Antibody Fv variants against a Paenibacillaceae FeS cluster biogenesis domain-containing protein

A lone cysteine, set in a glycine-rich loop, marks the site that this antibody Fv addresses on a FeS cluster biogenesis domain-containing protein from Paenibacillaceae. The structures and binding effects described here, however plausible, are computed rather than measured.

Target sequence: MKLVIEPDAARWYKQELGLVEGDQLRVFVRLGGCGSVQPGLSLGIMKDESRSPGLREVAEGLVFFMEEDQLWYLDGKELHLIYDALEQEAVLEVRG

Starting design: VH: QITLKESGPTLVKPTQTLTLTCTFSGFSLDSHGSSASWIRQPPGKALEWLASIYSNDFKYYNPSLKSRLTVTKDTSKNQVVLTMTNMDPVDTATYYCARERLGIFKYWGQGTLVTVSS VL: DIQMTQSPSSLSTSVGDRVTITCRASQDITHFVAWYQQKPGKAPKLLIYDATILKSGVASRFSGSGSGTDFTFTISSLQPEDVATYFCQQSWSAPFTFGQGTKLEIK

Computed backbone of the complex, before any changes:
């Protein structure tokens, strides 16, 4: 289980949210939005500060993390943040 | 360039079953992360989400209509199909298919008006 | 179900004016709101998602703000091509729900 961040996806978030070096992005479990791993649940991203990170990855000077108490959502799989050129946005995908 | 097109009947009688097909171009329903939704809009009224289908074949339905709705996909044809049973005149609406990501509908078909009347 | 209450229901203003449309969610949805533009006989077009993120290719005069339950959509300087109906939509949880719309006209 790991967090993989594409540089282009990190740059997209940095630009779209006006982020600076050292800013942190929380990946979190939310209700609805059509889950890919767990029925009825999905993942969101927001600017926030970590409290007890279980997964952490630095990309383009930004810190992406998922809190330890939410790792059950991944069911041991990898979480990838990729830049989707067709959609022209960063998207979260669970792989493995 | 992602495009979507709805096809199916424009007139159905009350109690009949509606079947609509959405054909995708510009990406494959085989690809991971692919997802599609059906949304309708009665004339002059708000949009109503009906159903979504995801790359892992998970399906999600509007609870108010769940007993009447079925959504399926055929990846070999790059199509998603909506079936809605027991049509009633209140179901008269423009039916859209859309590409969905996390409850956000980025790409829409042109829509097809379905009239339910005797 | 999460109710999205949009105001005003219609708005008439002049080219070059600042336009503000609001949307209130019946519960806290953090920042998961989207805004759509719909012209007569056309499908909705996504303008803004996650409250503030402008979809690629959308003009910079469109913007969004808010969090929690109260959200605002703004056109900084109204153009003639902006005549349309505008909808908010919560993307927080299914069933996904839409506001009733704001019809924008130029006087």
């Amino acid at each position: 289980m790991k967090l993989v961040i594409e540089p282009d996806a990190a740059r997209w978030y940095k630009q779209e949210l006006g982020l600076v070096e050292g800013d942190q992005l929380r990946v979190f479990v939310r209700l609805g939005g059509c889950g890919s791993v767990q029925p009825g649940l999905s993942l969101g991203i927001m600017k926030d500060e970590s409290r007890s990170p279980g997964l952490r990855e630095v990309a383009e000077g930004l810190v992406f993390f998922m809190e330890e108490d939410q790792l059950w959502y991944l069911d041991g799989k990898e979480l990838h943040l990729i830049y989707d050129a067709l959609e022209q946005e960063a998207v979260l995908e669970v792989r493995g | 360039q992602i495009t979507l097109k709805e096809s199916g009947p424009t007139l159905v009688k009350p109690t009949q079953t509606l079947t609509l097909t959405c054909t995708f171009s510009g990406f494959s329903l085989d690809s991971h992360g692919s997802s599609a939704s059906w949304i309708r809009q009665p004339p002059g009224k708000a949009l109503e989400w009906l159903a979504s289908i995801y790359s892992n074949d998970f399906k999600y339905y509007n609870p108010s209509l769940k007993s009447r709705l079925t959504v399926t996909k055929d990846t070999s044809k790059n199509q998603v199909v909506l079936t809605m049973t027991n049509m009633d005149p209140v179901d008269t609406a423009t039916y859209y298919c859309a590409r969905e990501r996390l409850g956000i509908f980025k790409y829409w078909g042109q829509g097809t008006l379905v009239t339910v009347s005797s | 179900d999460i109710q999205m209450t949009q105001s005003p229901s219609s708005l008439s203003t002049s080219v070059g004016d600042r336009v503000t449309i609001t949307c209130r969610a019946s519960q806290d949805i953090t920042h998961f709101v989207a805004w759509y533009q719909q012209k007569p006989g056309k499908a909705p077009k996504l303008l803004i998602y996650d409250a503030t993120i402008l979809k690629s290719g959308v003009a910079s005069r469109f913007s969004g703000s808010g969090s929690g339950t109260d959200f605002t959509f703004t056109i900084s300087s109204l153009q003639p091509e902006d005549v349309a109906t505008y909808f908010c939509q919560q993307s927080w949880s299914a069933p996904f729900t839409f506001g009733q719309g704001t019809k924008l006209e130029i006087k």

Numbering runs sequentially along each chain and follows no antibody scheme. Binder residues are marked VH or VL, and unmarked residues belong to the target.

Trial 1 combines VH p.Tyr60Arg and VL p.Phe96Tyr. In the starting design, the tyrosine grazes Gly40 and the phenylalanine rests against Gly33. The predicted binding verdict is a large improvement, and the variant becomes the running best. VH Arg60 hydrogen-bonds to the backbone of Leu31, Gly33 and Gly40, and VL Tyr96 to that of Gly33. Glycines leave the backbone accessible, which probably suits both new donors, though their contributions are not separated.

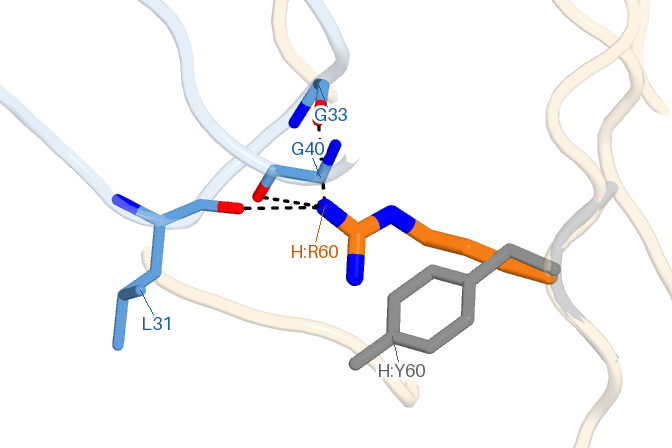
VH p.Tyr60Arg near Leu31, Gly33 and Gly40, with the old binder laid onto the new pose, the old side chain gray, the new one orange and target residues blue. Throughout, dashed lines are the polar contacts of just the one model drawn; the text follows the consensus of the predictions, so the two can differ.

Trial 2 makes VH p.Tyr54Glu, VH p.Arg60Asn and VH p.Arg99Ser. The old residues respectively contact Gly33 and Cys34, bond to the loop backbone, and form a salt bridge with Glu87. Together the swaps lower predicted affinity. VH Glu54 keeps Cys34 and bonds to the Gly35 backbone, but the other replacements make no lasting contact, probably being too short.

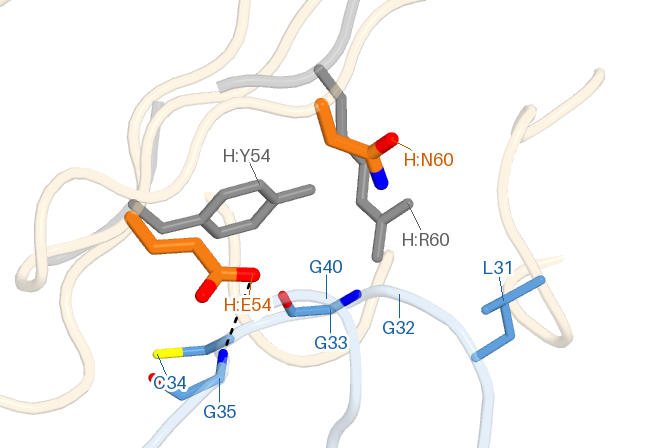
VH p.Tyr54Glu and VH p.Arg60Asn beside Leu31 through Gly35 and Gly40.

Trial 3 introduces VH p.Asn56Leu, VH p.Phe58Leu and VL p.Ile53His. The asparagine bonds to the Gly35 backbone, the phenylalanine covers Cys34, Pro39 and Gly40, and the isoleucine meets Trp12 and Leu17. This set greatly weakens modelled binding. The variant cannot be placed reliably on the target, so its contacts offer no explanation.

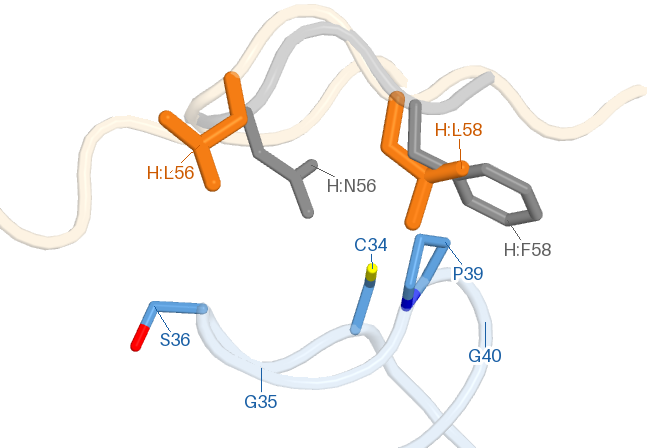
VH p.Asn56Leu and VH p.Phe58Leu near Cys34, Gly35, Pro39 and Gly40, with the variant laid onto the earlier pose.

Trial 4 tests VL p.Thr30Leu, where threonine has no persistent target contact. Applied to the running best, the swap is predicted to favor binding, and it is carried forward. Leucine now lies against Phe28, and its larger nonpolar side chain presumably buries more of that ring.

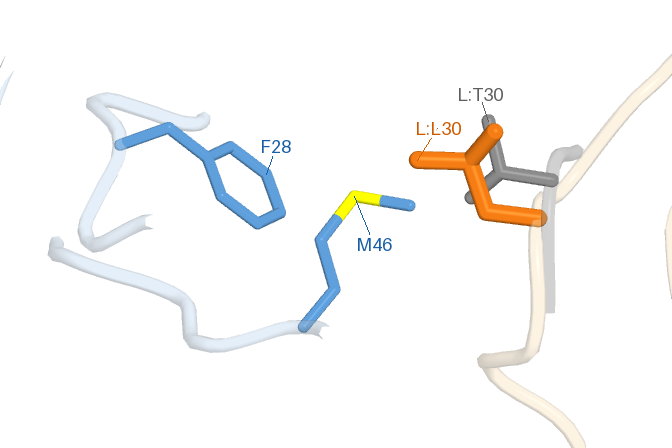
VL p.Thr30Leu beside Phe28 and Met46.

Trial 5 tests VH p.Tyr54Asn, replacing a ring that sits against Gly33 and Cys34. With this swap introduced, computed affinity falls. Asparagine still touches Cys34 and bonds to the Cys34 and Gly35 backbone, but VH Arg60 loses its bonds to Leu31 and Gly40. The ring may help hold the loop in a position that serves the arginine, so local hydrogen bonds can come at a cost elsewhere.

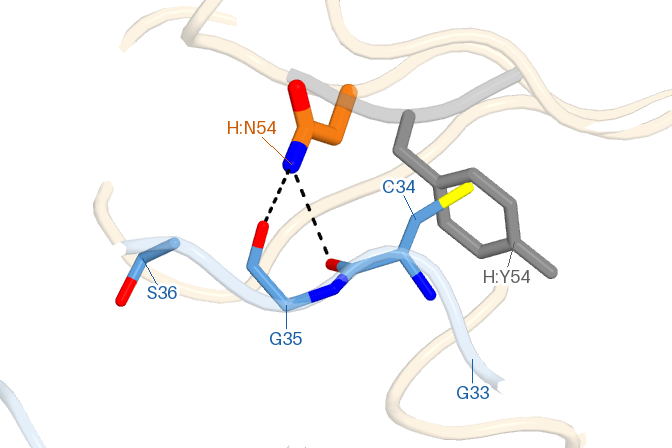
VH p.Tyr54Asn alongside Gly33, Cys34, Gly35 and Ser36.

Trial 6 joins VH p.His32Asn, VH p.Tyr54Ala and VL p.Tyr96Leu. The histidine touches Glu93, VH Tyr54 covers Gly33 and Cys34, and VL Tyr96 bonds to the Gly33 backbone. The modelled verdict is much worse binding. Alanine retains Cys34, the other replacements disengage, and VH Arg60 again loses its bonds to Leu31 and Gly40. A looser hold on the loop is a likely contributor.

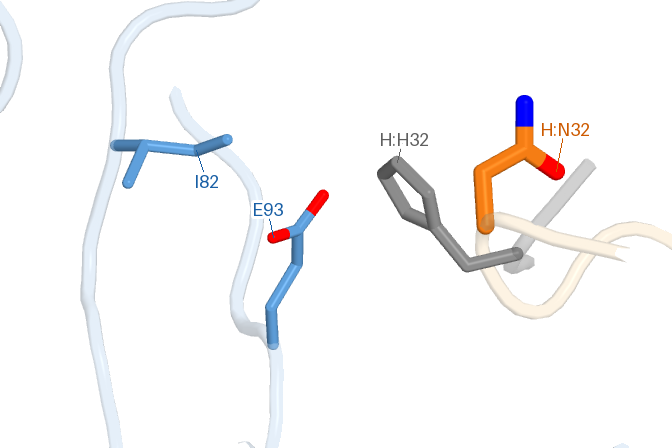
VH p.His32Asn near Ile82 and Glu93.

Trial 7 makes VH p.Arg60Leu, VL p.Phe32Met and VL p.Ser56Ala. The arginine bonds to the loop backbone, the phenylalanine lies on Phe28 and Arg30, and the serine hydrogen-bonds to Gln88. These changes sharply lower expected affinity. Leucine finds no stable partner, methionine keeps only Arg30, and alanine touches Gln88 without bonding. Lost polar groups and lost aromatic packing may both matter.

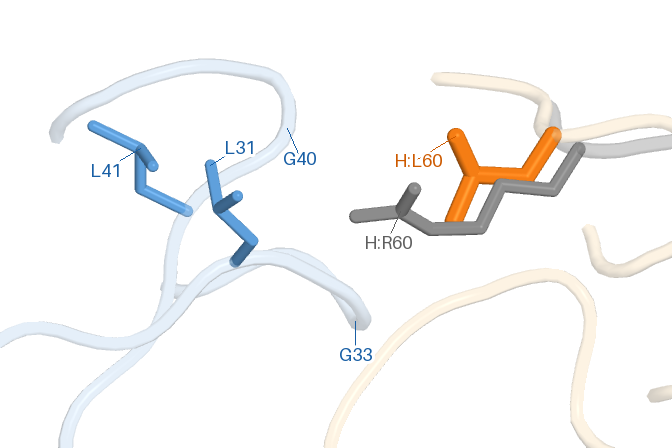
VH p.Arg60Leu beside Leu31, Gly33, Gly40 and Leu41.

Trial 8 combines VH p.His32Pro, VH p.Arg60Tyr and VL p.His31Ile, at residues contacting Glu93, the loop backbone and Met46 respectively. The combination weakens predicted binding. Proline loses Glu93, isoleucine keeps Met46, and tyrosine bonds to the Gly32 and Gly40 backbone. VL Tyr96 and VL Trp92 each lose a bond to the loop, suggesting that tyrosine supports this network less well than arginine.

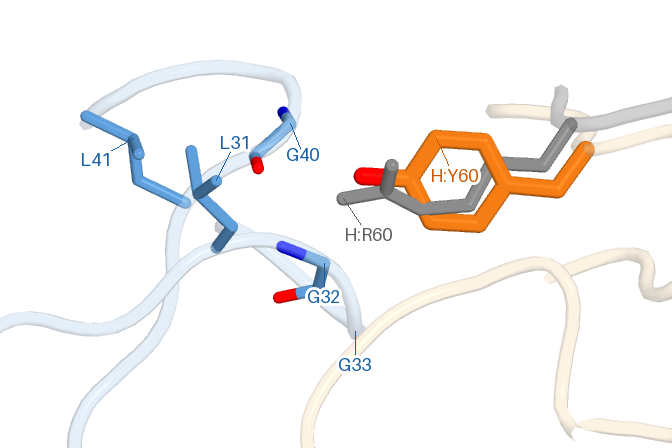
VH p.Arg60Tyr near Leu31, Gly32, Gly33 and Gly40.

Trial 9 pairs VH p.Arg60Phe, at the loop-bonding arginine, with VL p.Ile53Thr, where isoleucine sits against helix residues Trp12, Glu16 and Leu17. Applied to the running best, the pair is computed to strongly disfavor binding. No dependable placement emerges. Phenylalanine lacks side-chain donors and threonine offers less nonpolar surface, but either explanation is conjecture.

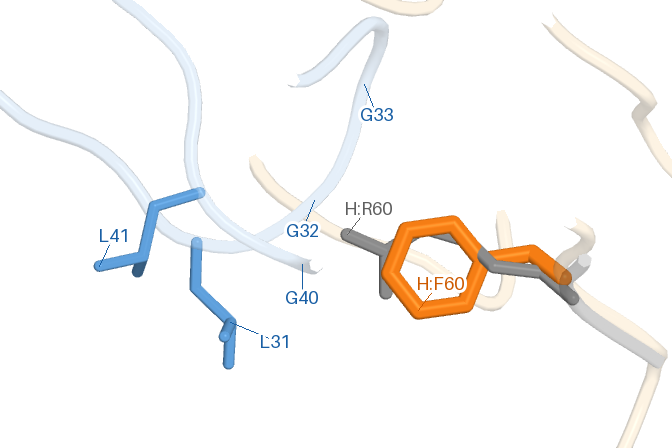
VH p.Arg60Phe with Leu31, Gly32, Gly33 and Gly40.

Trial 10 introduces VH p.Arg101Tyr, VH p.Leu102Asp and VH p.Tyr107Ala. The arginine forms salt bridges with Asp84, Glu87 and Glu89. The leucine only brushes Arg30, Gly33, Ser42 and Leu43, and the tyrosine skims Leu86 and Glu87. With these swaps, predicted affinity falls. VH Tyr101 contacts Cys34, Val91 and the Leu92 backbone, VH Asp102 pairs with Arg30, and VH Ala107 is disengaged. The gains apparently fail to offset the lost charge pairing at the acidic patch.

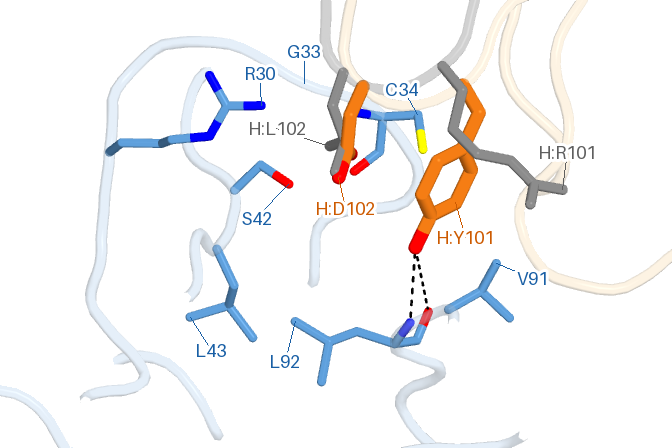
VH p.Arg101Tyr and VH p.Leu102Asp among Arg30, Cys34, Val91 and Leu92.

Trial 11 tests VH p.Leu102Asn, at the leucine lying loosely by Arg30, Gly33, Ser42 and Leu43. The computed verdict is roughly steady binding, and the running best stays. Asparagine makes similarly faint contacts, without Leu43, suggesting that leucine's nonpolar surface contributes little.

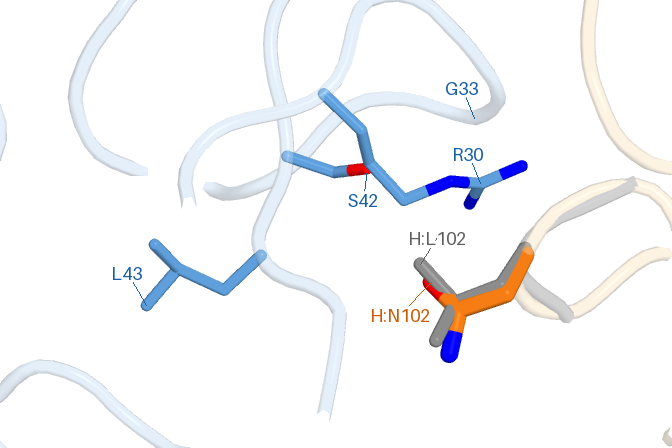
VH p.Leu102Asn near Arg30, Gly33, Ser42 and Leu43.

Trial 12 pairs VH p.Leu102Tyr, at that same leucine, with VL p.Ile53Leu, at the contact with Trp12, Glu16 and Leu17. The effect is to lower modelled affinity. Tyrosine reaches Ser42 and bonds to the Leu92 backbone, while VL Leu53 loses Trp12. Isoleucine's branching may fit the helix better, although the bulky tyrosine could also be responsible.

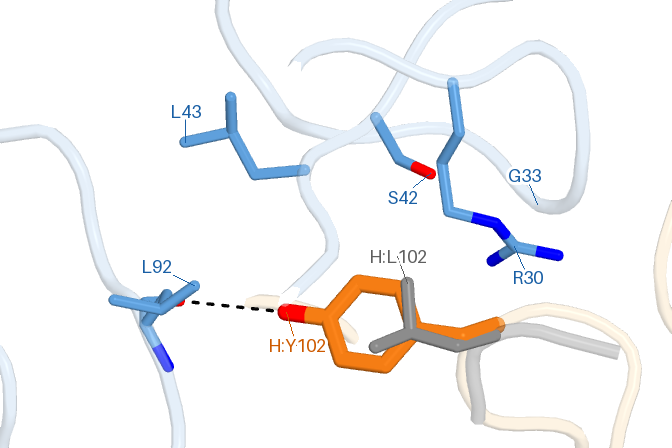
VH p.Leu102Tyr beside Arg30, Ser42, Leu43 and Leu92.

Trial 13 makes VH p.Lys106Arg and VL p.Thr52Ser. The lysine bridges to Glu87 and Glu89, and the threonine grazes Leu17. The swaps leave predicted binding about as it is and are not kept. Arginine pairs only with Glu89, and serine still grazes Leu17. Preserving the positive charge may matter more than its exact partners.

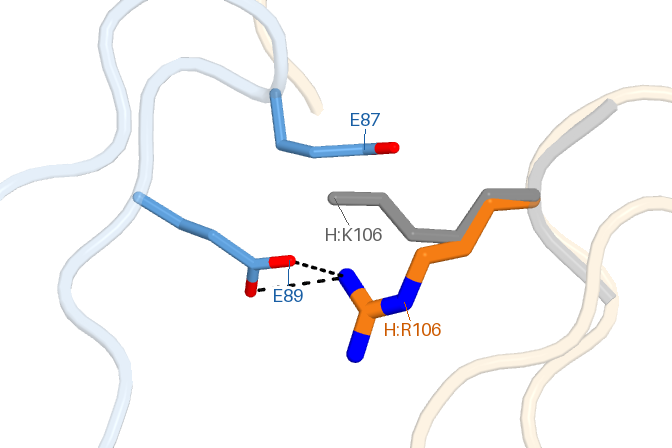
VH p.Lys106Arg with Glu87 and Glu89.

Trial 14 combines VH p.Leu102Asn, VH p.Ile104Val and VL p.Ser93Val. The leucine has its faint contacts around Arg30, the isoleucine has no lasting ones, and the serine brushes Gly32. Applied to the running best, the set is predicted to favor binding, and all three swaps are carried forward. VH Asn102 stays peripheral, VH Val104 remains out of contact, and VL Val93 skims Leu31 and Gly32. VL Trp92 gains Phe28, but it does so in poorer variants too, so the contacts do not explain the result. Since the asparagine alone is about neutral, one or both valines probably contribute.

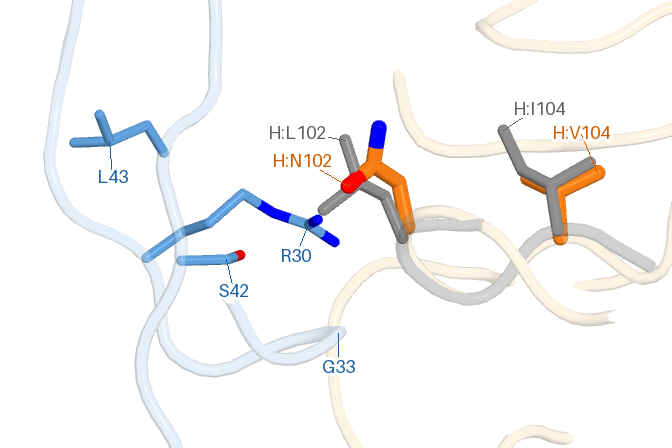
VH p.Leu102Asn and VH p.Ile104Val with Arg30, Gly33, Ser42 and Leu43.

Trial 15 pairs VH p.Phe27Tyr with VL p.Leu54Ile. The phenylalanine rests on Leu86, and the leucine just reaches Glu16. With both introduced, expected affinity holds roughly steady, and the running best is unchanged. Tyrosine lightly touches Leu86 and Glu87, and isoleucine stays near Glu16. A regained salt bridge from VH Arg101 to Glu87 may balance the looser packing.

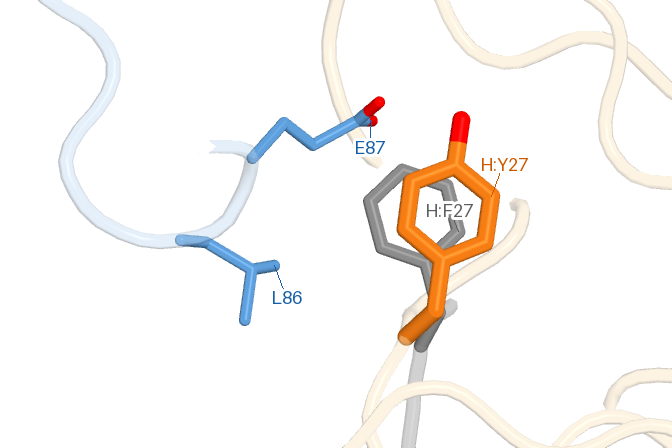
VH p.Phe27Tyr beside Leu86 and Glu87.

Trial 16 makes VH p.Tyr54Thr and VH p.Arg101His. The tyrosine covers Gly33 and Cys34, while the arginine bridges to Asp84 and Glu89 and lies along Glu87 and Val91. The predicted verdict is far worse binding. Threonine keeps only Cys34, and histidine makes no stable contact. Being shorter and mostly uncharged, histidine probably serves the acidic patch poorly, though losing the tyrosine ring may also cost.

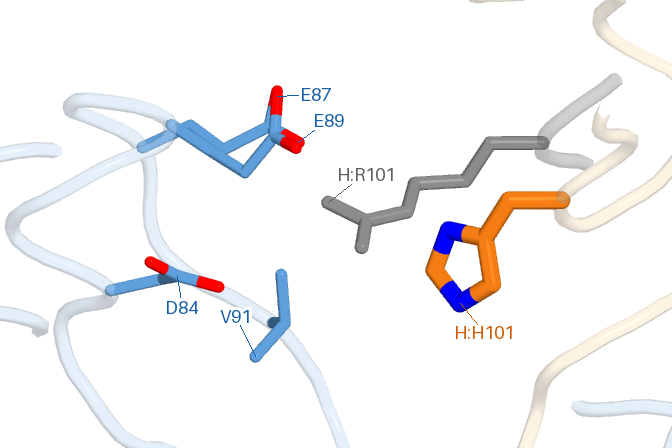
VH p.Arg101His near Asp84, Glu87, Glu89 and Val91.

The best design overall is that of trial 14, which is predicted to bind far better than the start. It carries p.Tyr60Arg, p.Leu102Asn and p.Ile104Val in VH, and p.Thr30Leu, p.Ser93Val and p.Phe96Tyr in VL. Its interface is modelled with confidence.

Final design: VH: QITLKESGPTLVKPTQTLTLTCTFSGFSLDSHGSSASWIRQPPGKALEWLASIYSNDFKRYNPSLKSRLTVTKDTSKNQVVLTMTNMDPVDTATYYCARERNGVFKYWGQGTLVTVSS VL: DIQMTQSPSSLSTSVGDRVTITCRASQDILHFVAWYQQKPGKAPKLLIYDATILKSGVASRFSGSGSGTDFTFTISSLQPEDVATYFCQQSWVAPYTFGQGTKLEIK

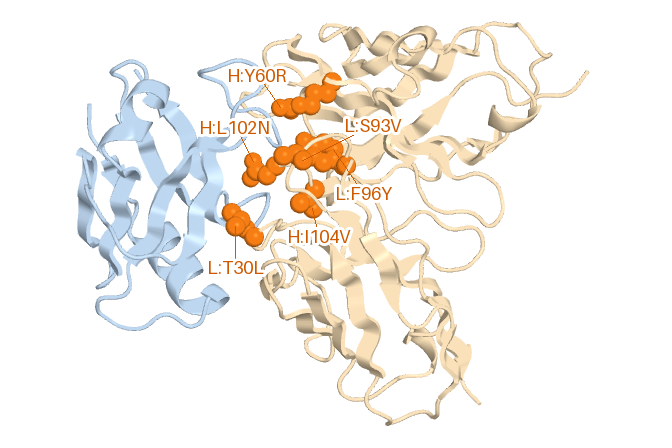
The final complex, with the target pale blue, the binder pale orange and side chains differing from the start as orange spheres.

The predictions favor a binder that meets the Cys34 loop with hydrogen-bond donors for its backbone, notably VH Arg60 and VL Tyr96, and with aromatic cover from VH Tyr54 and VH Phe58. The acidic patch of Asp84, Glu87 and Glu89 suits long, positive side chains such as VH Arg99, VH Arg101 and VH Lys106. Nonpolar residues complete the interface, with VL Leu30 and VL Phe32 on Phe28 and VL Ile53 on the helix. Of these preferences, only VL Leu30 and VH Tyr54 rest on single swaps, and the others are inferred from combinations and contacts. VH position 102 accepts leucine or asparagine. The predictions argue against replacing the loop-facing arginine, shrinking the interface rings, or trading positive charge at the acidic patch for new contacts elsewhere.